# Fitting a minibinder to a DUF3291 protein

The surface we had to cover lay on a DUF3291 domain-containing protein from Rhodobacterales. It consisted of two helical stretches and a short piece of loop, with hydrophobic side chains interspersed among polar and charged ones. Our binder, 84 residues long, met it with its first and third helices.

The target sequence: MKHPAGHHLAELNLGILKYDWDDPRVQDIVNGLDLVNGVAQRAPGFVWMMNEETMDSEQNDPEGAMGGNPRMASTLSVWESVETLEHFVWNTVHKRFYDRKDEWYDMGAALRFVMWWVPEGHRPTMAEAMERFRHLEKHGESDFAFGWSSIKSAELWKTKACGTGQAA

The starting binder: SEGEIMLEAQLRLNKEAETATPEELENIMEEAYQHAKDWSIKNAKSLVHYLKSLAKDLNPEHRKIVEKYIKLLEELVEEKKAAQ

Modelled complex:
């Protein structure tokens, strides 16, 4: 996938928790996401992330783009490039959360991941993100919406936990 | 792994850097610096980037401590480049 000039990378990571957000059985992932998001905001190449209040509103709105699933656990962010996002995820998120994902997420719904290009300065809405996600599901990978399998450097994702992330 | 050690330092700093005593902050920074001696150039640079962002949010006394270690880490990065 070629990085167009004057563009940043948008990313949506979406999963469905097995239990309600306040259930003790998901507190390790709930607390861990907050901590990791704090580190992400200071990582090389980080540009922007949808704040928690807006994300909670989007996830719980039955008239909204996501359909109002209160167990949805999502991150919507913008990075300077695929390389910066990949470096952060591989170095930080992979070991802490990916090996234990079956404890917290409904794997029947699978973890979902979509990327797309946005002009510099653009901040995607959840409606935009869900359009890209649904396009990826329906039509497969393209310049409009892609996953890790479109990125040659993502072989690290395929050789271990990344392979299981692709299946999500 | 060096990425996991770096993450632990960053998580600790996010939690503690603002509220730690100057001595406690110095100790956290010194420990991270000693680990970074064994890291790749890429990871050492990632820590420098993180610390520059963190320093902007700290009071002047704590910022001065973090900036000292930014300089040490930048020197370390240059030493690593020269050794390649």
């Amino acid at each position: 996938m070629k990085h167009p000039a004057g563009h940043h990378l948008a990313e949506l990571n979406l999963g469905i928790l097995k239990y309600d957000w306040d259930d003790p059985r998901v507190q390790d992932i709930v607390n861990g996401l907050d901590l990791v998001n704090g580190v992400a905001q200071r990582a090389p190449g980080f540009v922007w992330m949808m704040n928690e209040e807006t994300m909670d509103s989007e996830q719980n709105d039955p008239e909204g783009a996501m359909g109002g699933n209160p167990r949805m656990a999502s991150t919507l962010s913008v990075w300077e490039s695929v390389e910066t996002l990949e470096h952060f995820v591989w170095n930080t998120v992979h070991k802490r959360f990916y090996d234990r994902k079956d404890e917290w997420y409904d794997m029947g719904a699978a973890l979902r991941f979509v990327m797309w290009w946005v002009p510099e300065g653009h901040r995607p809405t959840m409606a935009e993100a869900m359009e890209r996600f649904r396009h990826l599901e329906k039509h497969g990978e393209s310049d409009f919406a892609f996953g890790w399998s479109s990125i040659k450097s993502a072989e690290l994702w395929k050789t271990k936990a990344c392979g299981t992330g692709q299946a999500a | 792994s060096e990425g996991e050690i770096m993450l632990e330092a960053q998580l600790r700093l996010n939690k503690e850097a603002e509220t730690a005593t100057p001595e406690e902050l110095e100790n956290i920074m010194e420990e991270a610096y000693q680990h970074a001696k064994d890291w790749s150039i890429k990871n050492a640079k990632s820590l420098v980037h993180y610390l520059k962002s963190l320093a902007k949010d700290l009071n002047p006394e704590h910022r001065k401590i973090v900036e000292k270690y930014i300089k040490l880490l930048e020197e370390l990065v240059e030493e690593k480049k020269a050794a390649q």

All the structures and outcomes you will see were computed, and none was measured in a laboratory. At each step, a script altered the best design so far, and the variant was compared with that design.

## 1. S53Y

S53Y was likely to be very detrimental to binding, relative to the starting design. Ser53, on the binder's third helix, had nestled against the target's Arg42, hydrogen-bonding to it, including through the backbone. With tyrosine there, the binder could not be placed reliably, perhaps because the ring needed too much room.

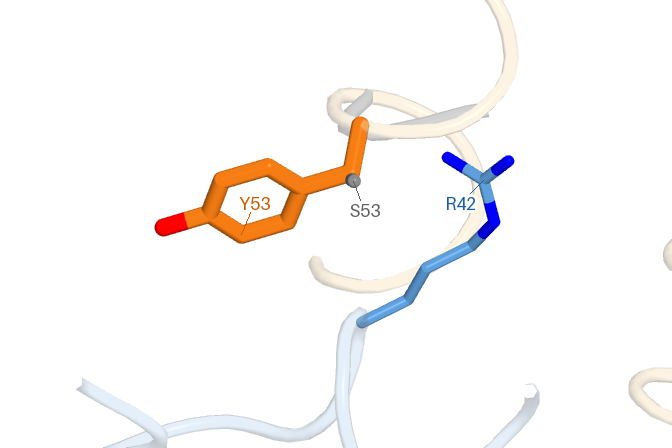
S53Y overlaid on the earlier pose near Arg42, with the old side chain gray, the new one orange and target residues blue. Dashes in these pictures mark polar contacts in a single prediction; only those that persist from model to model count as bonds in the text.

## 2. L7F

When L7F was made, predicted binding went up. Leu7, on the first helix, had rested on the target's Val39 and Thr92. Phenylalanine kept both and reached Val36, although the binder's Glu4 lost touch with the target's Lys95. The larger side chain probably covered this hydrophobic patch better, and we carried it forward.

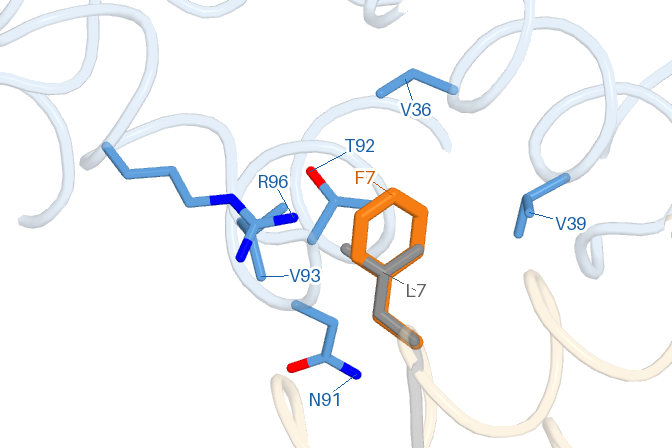
L7F with the target's Val36, Val39 and Thr92.

## 3. H49Y

Under H49Y, modelled binding was much worse. The binder's His49 had lain against Ala43 and Pro44 in the target's loop. The variant had no dependable docked position, so a poor fit for the longer ring remained only a guess.

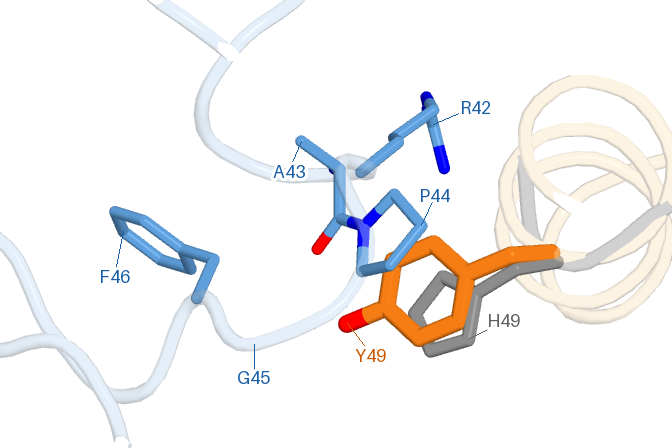
H49Y overlaid on the earlier pose, beside the target's Arg42, Ala43 and Pro44.

## 4. E8L

E8L was likely detrimental to binding, compared with the best design so far. Glu8, on the first helix, had formed a salt bridge with the target's Arg96. Leucine still touched that arginine but could not pair with its charge, which plausibly explained the loss.

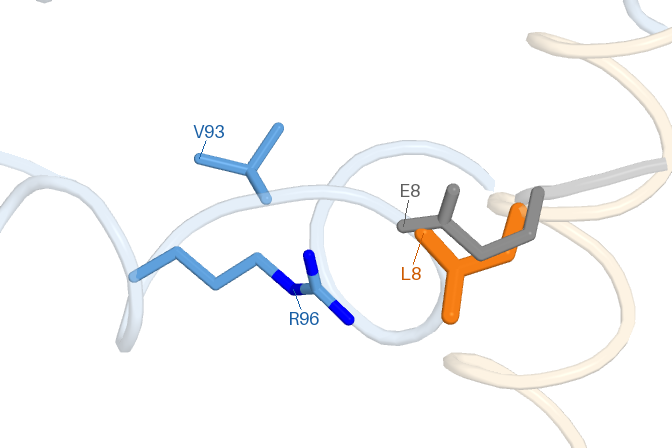
E8L near the target's Val93 and Arg96.

## 5. G3L

With G3L, predicted binding fell sharply. Gly3, near the start of the first helix, had only grazed the target's Asn91. No convincing complex emerged with leucine, and so faint an original contact did little to explain why.

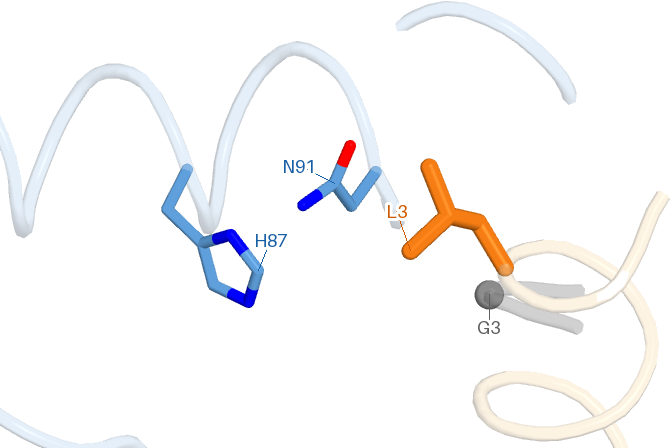
G3L near the target's His87 and Asn91.

## 6. E4D/D57Y

Under E4D/D57Y, binding was expected to be far worse, and the binder's placement became uncertain. Its Glu4 had merely brushed the target's Asn91, whereas Asp57, on the third helix, had made a salt bridge with the target's Arg42. Losing that charge was the natural suspect, but this step could not separate the changes.

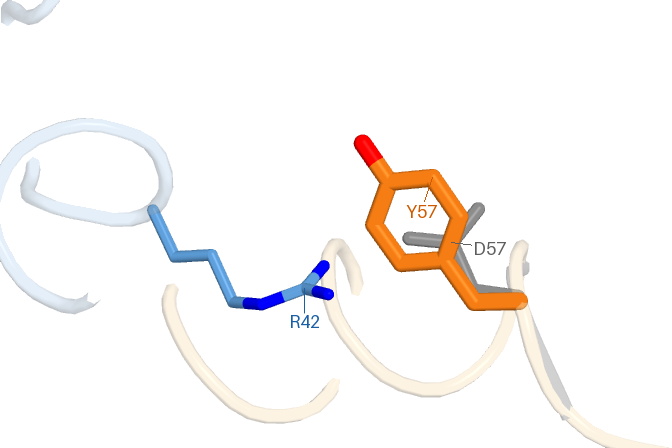
D57Y overlaid on the earlier pose beside the target's Arg42.

## 7. S53T/D57E

S53T/D57E was likely to weaken binding, although both changes looked conservative. The binder's Glu57 preserved the salt bridge to the target's Arg42. Thr53 still leaned on that arginine but lacked serine's hydrogen bonds. Their loss may have mattered, though the longer acid could also have contributed.

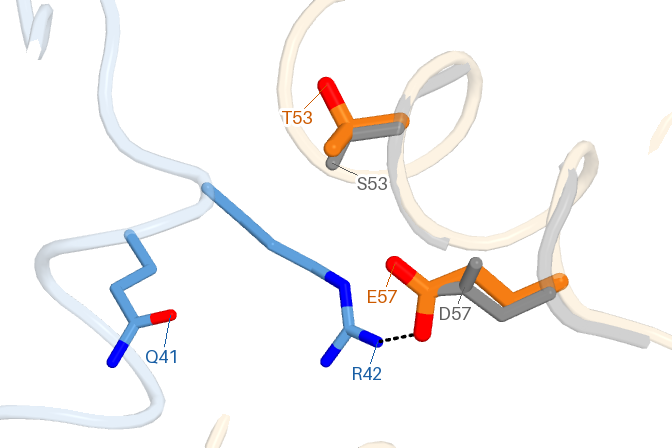
S53T/D57E with the target's Gln41 and Arg42.

## 8. D57V

When D57V was made, computed binding dropped steeply. Valine had no charge with which to continue the salt bridge from the binder's Asp57 to the target's Arg42, and the complex lost any well-defined arrangement. This lone change supported the idea that an acid was needed here.

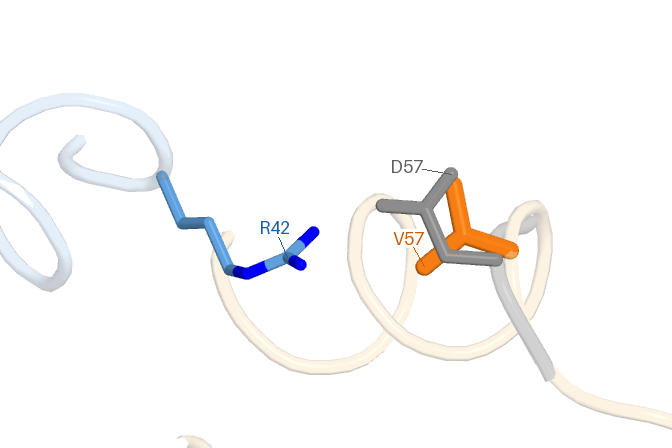
D57V overlaid on the earlier pose beside the target's Arg42.

## 9. F7Y

Under F7Y, predicted binding was much worse. The binder's Phe7 had sat against the target's Val36, Val39 and Thr92, and with an added hydroxyl no trustworthy docking was found. Burying a polar group without a partner is costly, which may have been the difficulty in this particular design.

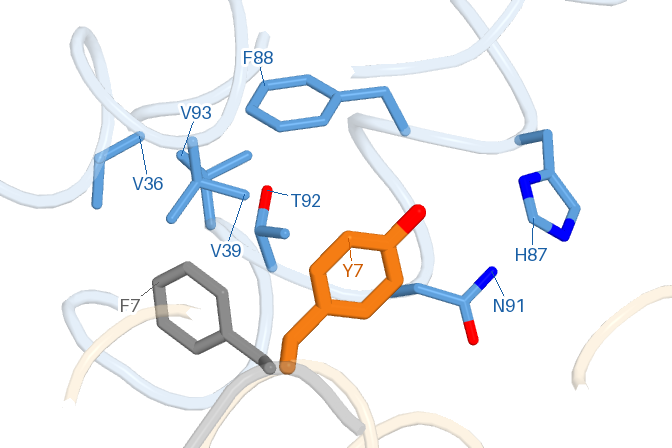
F7Y among the target's Val36, Val39, His87, Phe88 and Thr92.

## 10. N14Y/N43S

N14Y/N43S was likely to harm binding severely. Asn14, on the first helix, had hydrogen-bonded to the target's Arg42 and the backbone of Gly38; tyrosine simply lay against Leu35 and Gly38. On the third helix, Asn43 had hydrogen-bonded to the target's His87 and Asn91, while serine made no lasting contact. The binder's Tyr50 gained a contact with the target's Val39, but the lost hydrogen bonds, at either position or both, probably outweighed it.

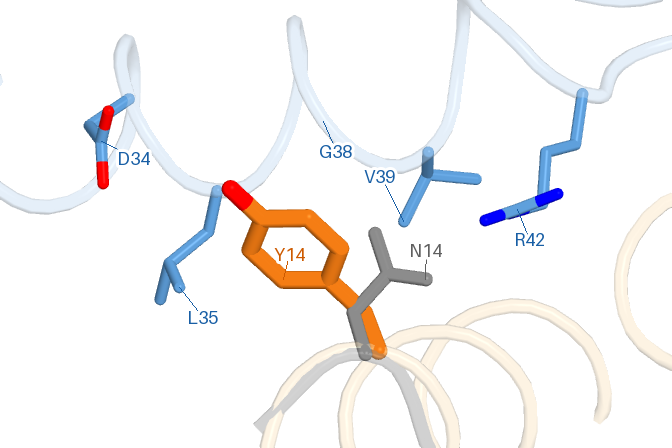
N14Y with the target's Leu35, Gly38 and Arg42.

## 11. N14E

With N14E, predicted binding rose. Glutamate gave up asparagine's hydrogen bonds to the target's Gly38 and Arg42, but formed a salt bridge with that arginine and lay along Leu35, Gly38 and Val39. The binder's Leu11 shifted from the target's Val39 to Val36, and its Tyr50 picked up Val39. A second acid beside the arginine seemed the likeliest source of the gain, and we kept it.

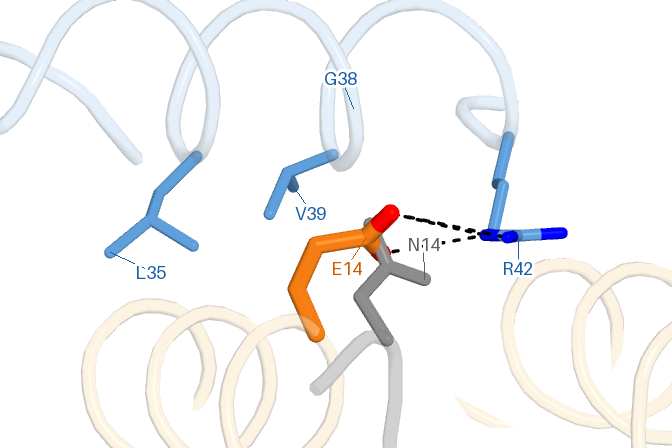
N14E with the target's Leu35, Gly38, Val39 and Arg42.

## 12. L11F

Under L11F, modelled binding was essentially unaffected. Leu11, on the first helix, had touched the target's Leu35 and Val36, and phenylalanine added Val39, Thr92 and Arg96. Meanwhile the binder's Phe7 traded the target's Val36 for His87 and Phe88. The extra contacts brought no evident benefit, so leucine stayed.

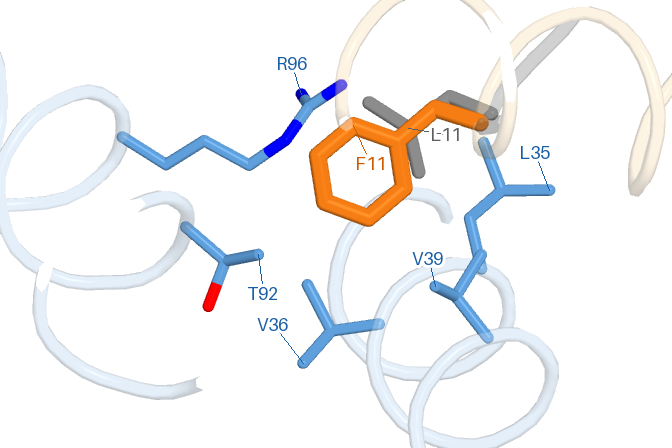
L11F with the target's Leu35, Val36, Val39, Thr92 and Arg96.

## 13. F7Y/S46Y

F7Y/S46Y was likely beneficial for binding, and it became the best design so far. The binder's Tyr7 left the target's Val36 and Val93, kept Val39 and Thr92, and reached His87, Phe88 and Asn91, hydrogen-bonding to His87. On the third helix, Ser46 had touched only the target's Pro44, while tyrosine spanned Pro44 and His87. The binder's Leu11 also regained the target's Val39.

Recall that F7Y alone had fared badly in step 9. Here its hydroxyl had a partner, perhaps helped by Tyr46 or by the Glu14 acquired in between. Neither new tyrosine could claim the credit alone.

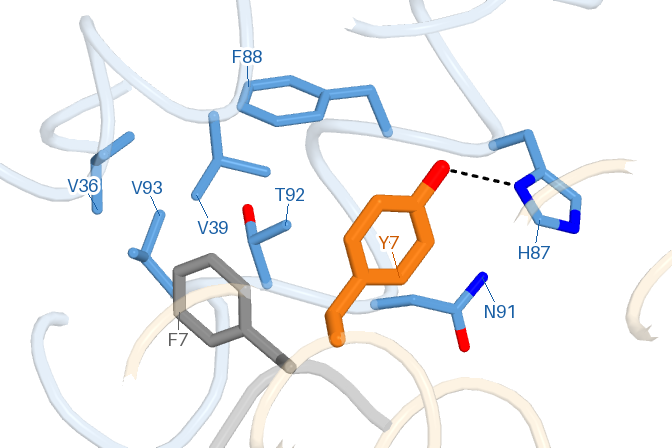
F7Y with the target's Val39, His87, Phe88, Asn91 and Thr92.

## 14. G3Q/Y46M

When G3Q/Y46M was made, predicted binding went down. The binder's Gln3 only skimmed the target's Asn91, as glycine had, along with His87. Met46 retained tyrosine's contacts with Pro44 and His87. Elsewhere, the binder's His49 gained a hydrogen bond to the backbone of the target's Arg42, but its Lys42 lost a salt bridge to Glu83 and its Asn43 a hydrogen bond to His87. Either change might have disturbed those polar contacts.

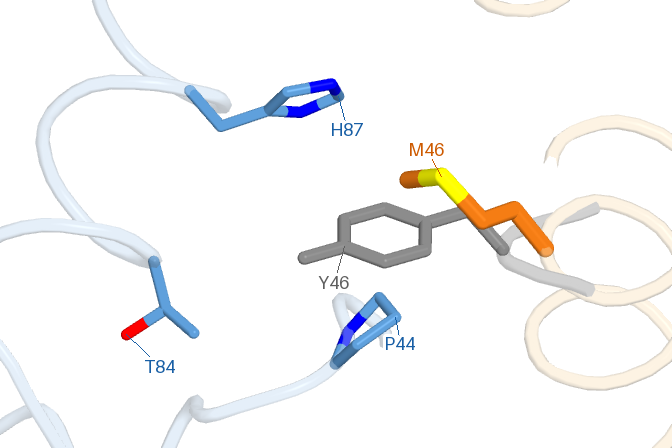
Y46M with the target's Pro44, Thr84 and His87.

## 15. H49Y

Under H49Y, now in a different background, binding was again expected to be far worse. Tyrosine kept histidine's contacts with the target's Ala43 and Pro44 and added Arg42. However, the binder's Tyr7 no longer lay against the target's Val39, His87 and Phe88. The larger ring may have shifted the whole binder, which would also fit step 3.

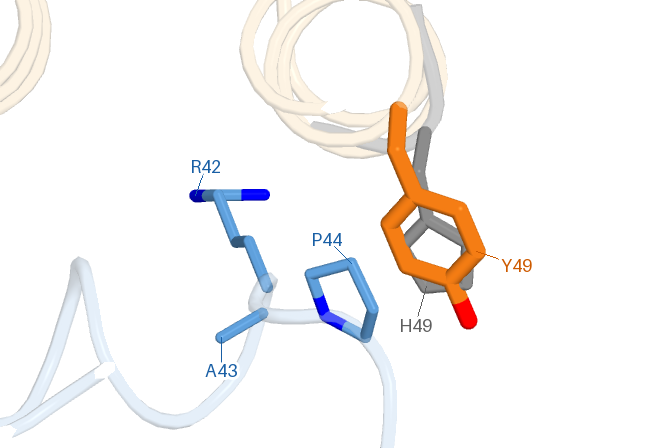
H49Y with the target's Arg42, Ala43 and Pro44.

## The resulting design

The best design overall came from step 13 and differed from the start by L7Y/N14E/S46Y. It was predicted to bind far better than the starting binder, with a confidently modelled interface.

Its sequence: SEGEIMYEAQLRLEKEAETATPEELENIMEEAYQHAKDWSIKNAKYLVHYLKSLAKDLNPEHRKIVEKYIKLLEELVEEKKAAQ

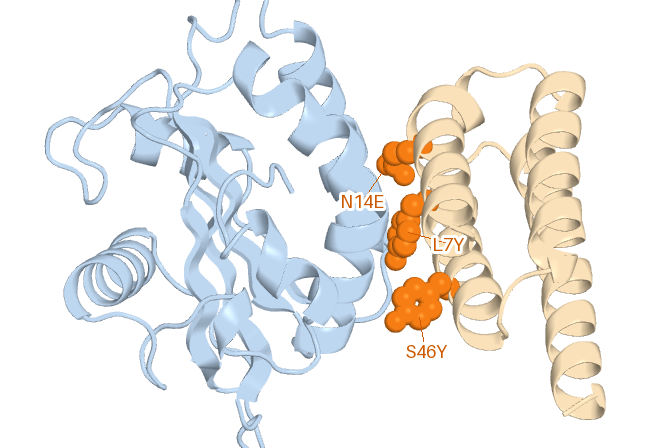
The final complex, with the target pale blue, the binder pale orange and side chains that differ from the start as orange spheres.

So what did this target want? Around its Arg42, the predictions favored acids at binder positions 14 and 57, with a small, hydrogen-bonding serine at 53. They also favored glutamate at 8, facing the target's Arg96.

For the patch around the target's Val39 and Thr92, they favored an aromatic ring at binder position 7, while leucine sufficed at 11. Tyrosine at 7 succeeded only alongside Glu14 and Tyr46, where it hydrogen-bonded to the target's His87. The binder's Tyr46, Asn43 and Lys42 also gathered around that histidine, although their separate contributions were never isolated.

The predictions argued against tyrosine at binder positions 49 and 53, leucine in place of Gly3, and uncharged replacements for Glu8 or Asp57. Overall, they favored covering the hydrophobic patch while keeping the target's nearby arginines and histidine supplied with polar partners.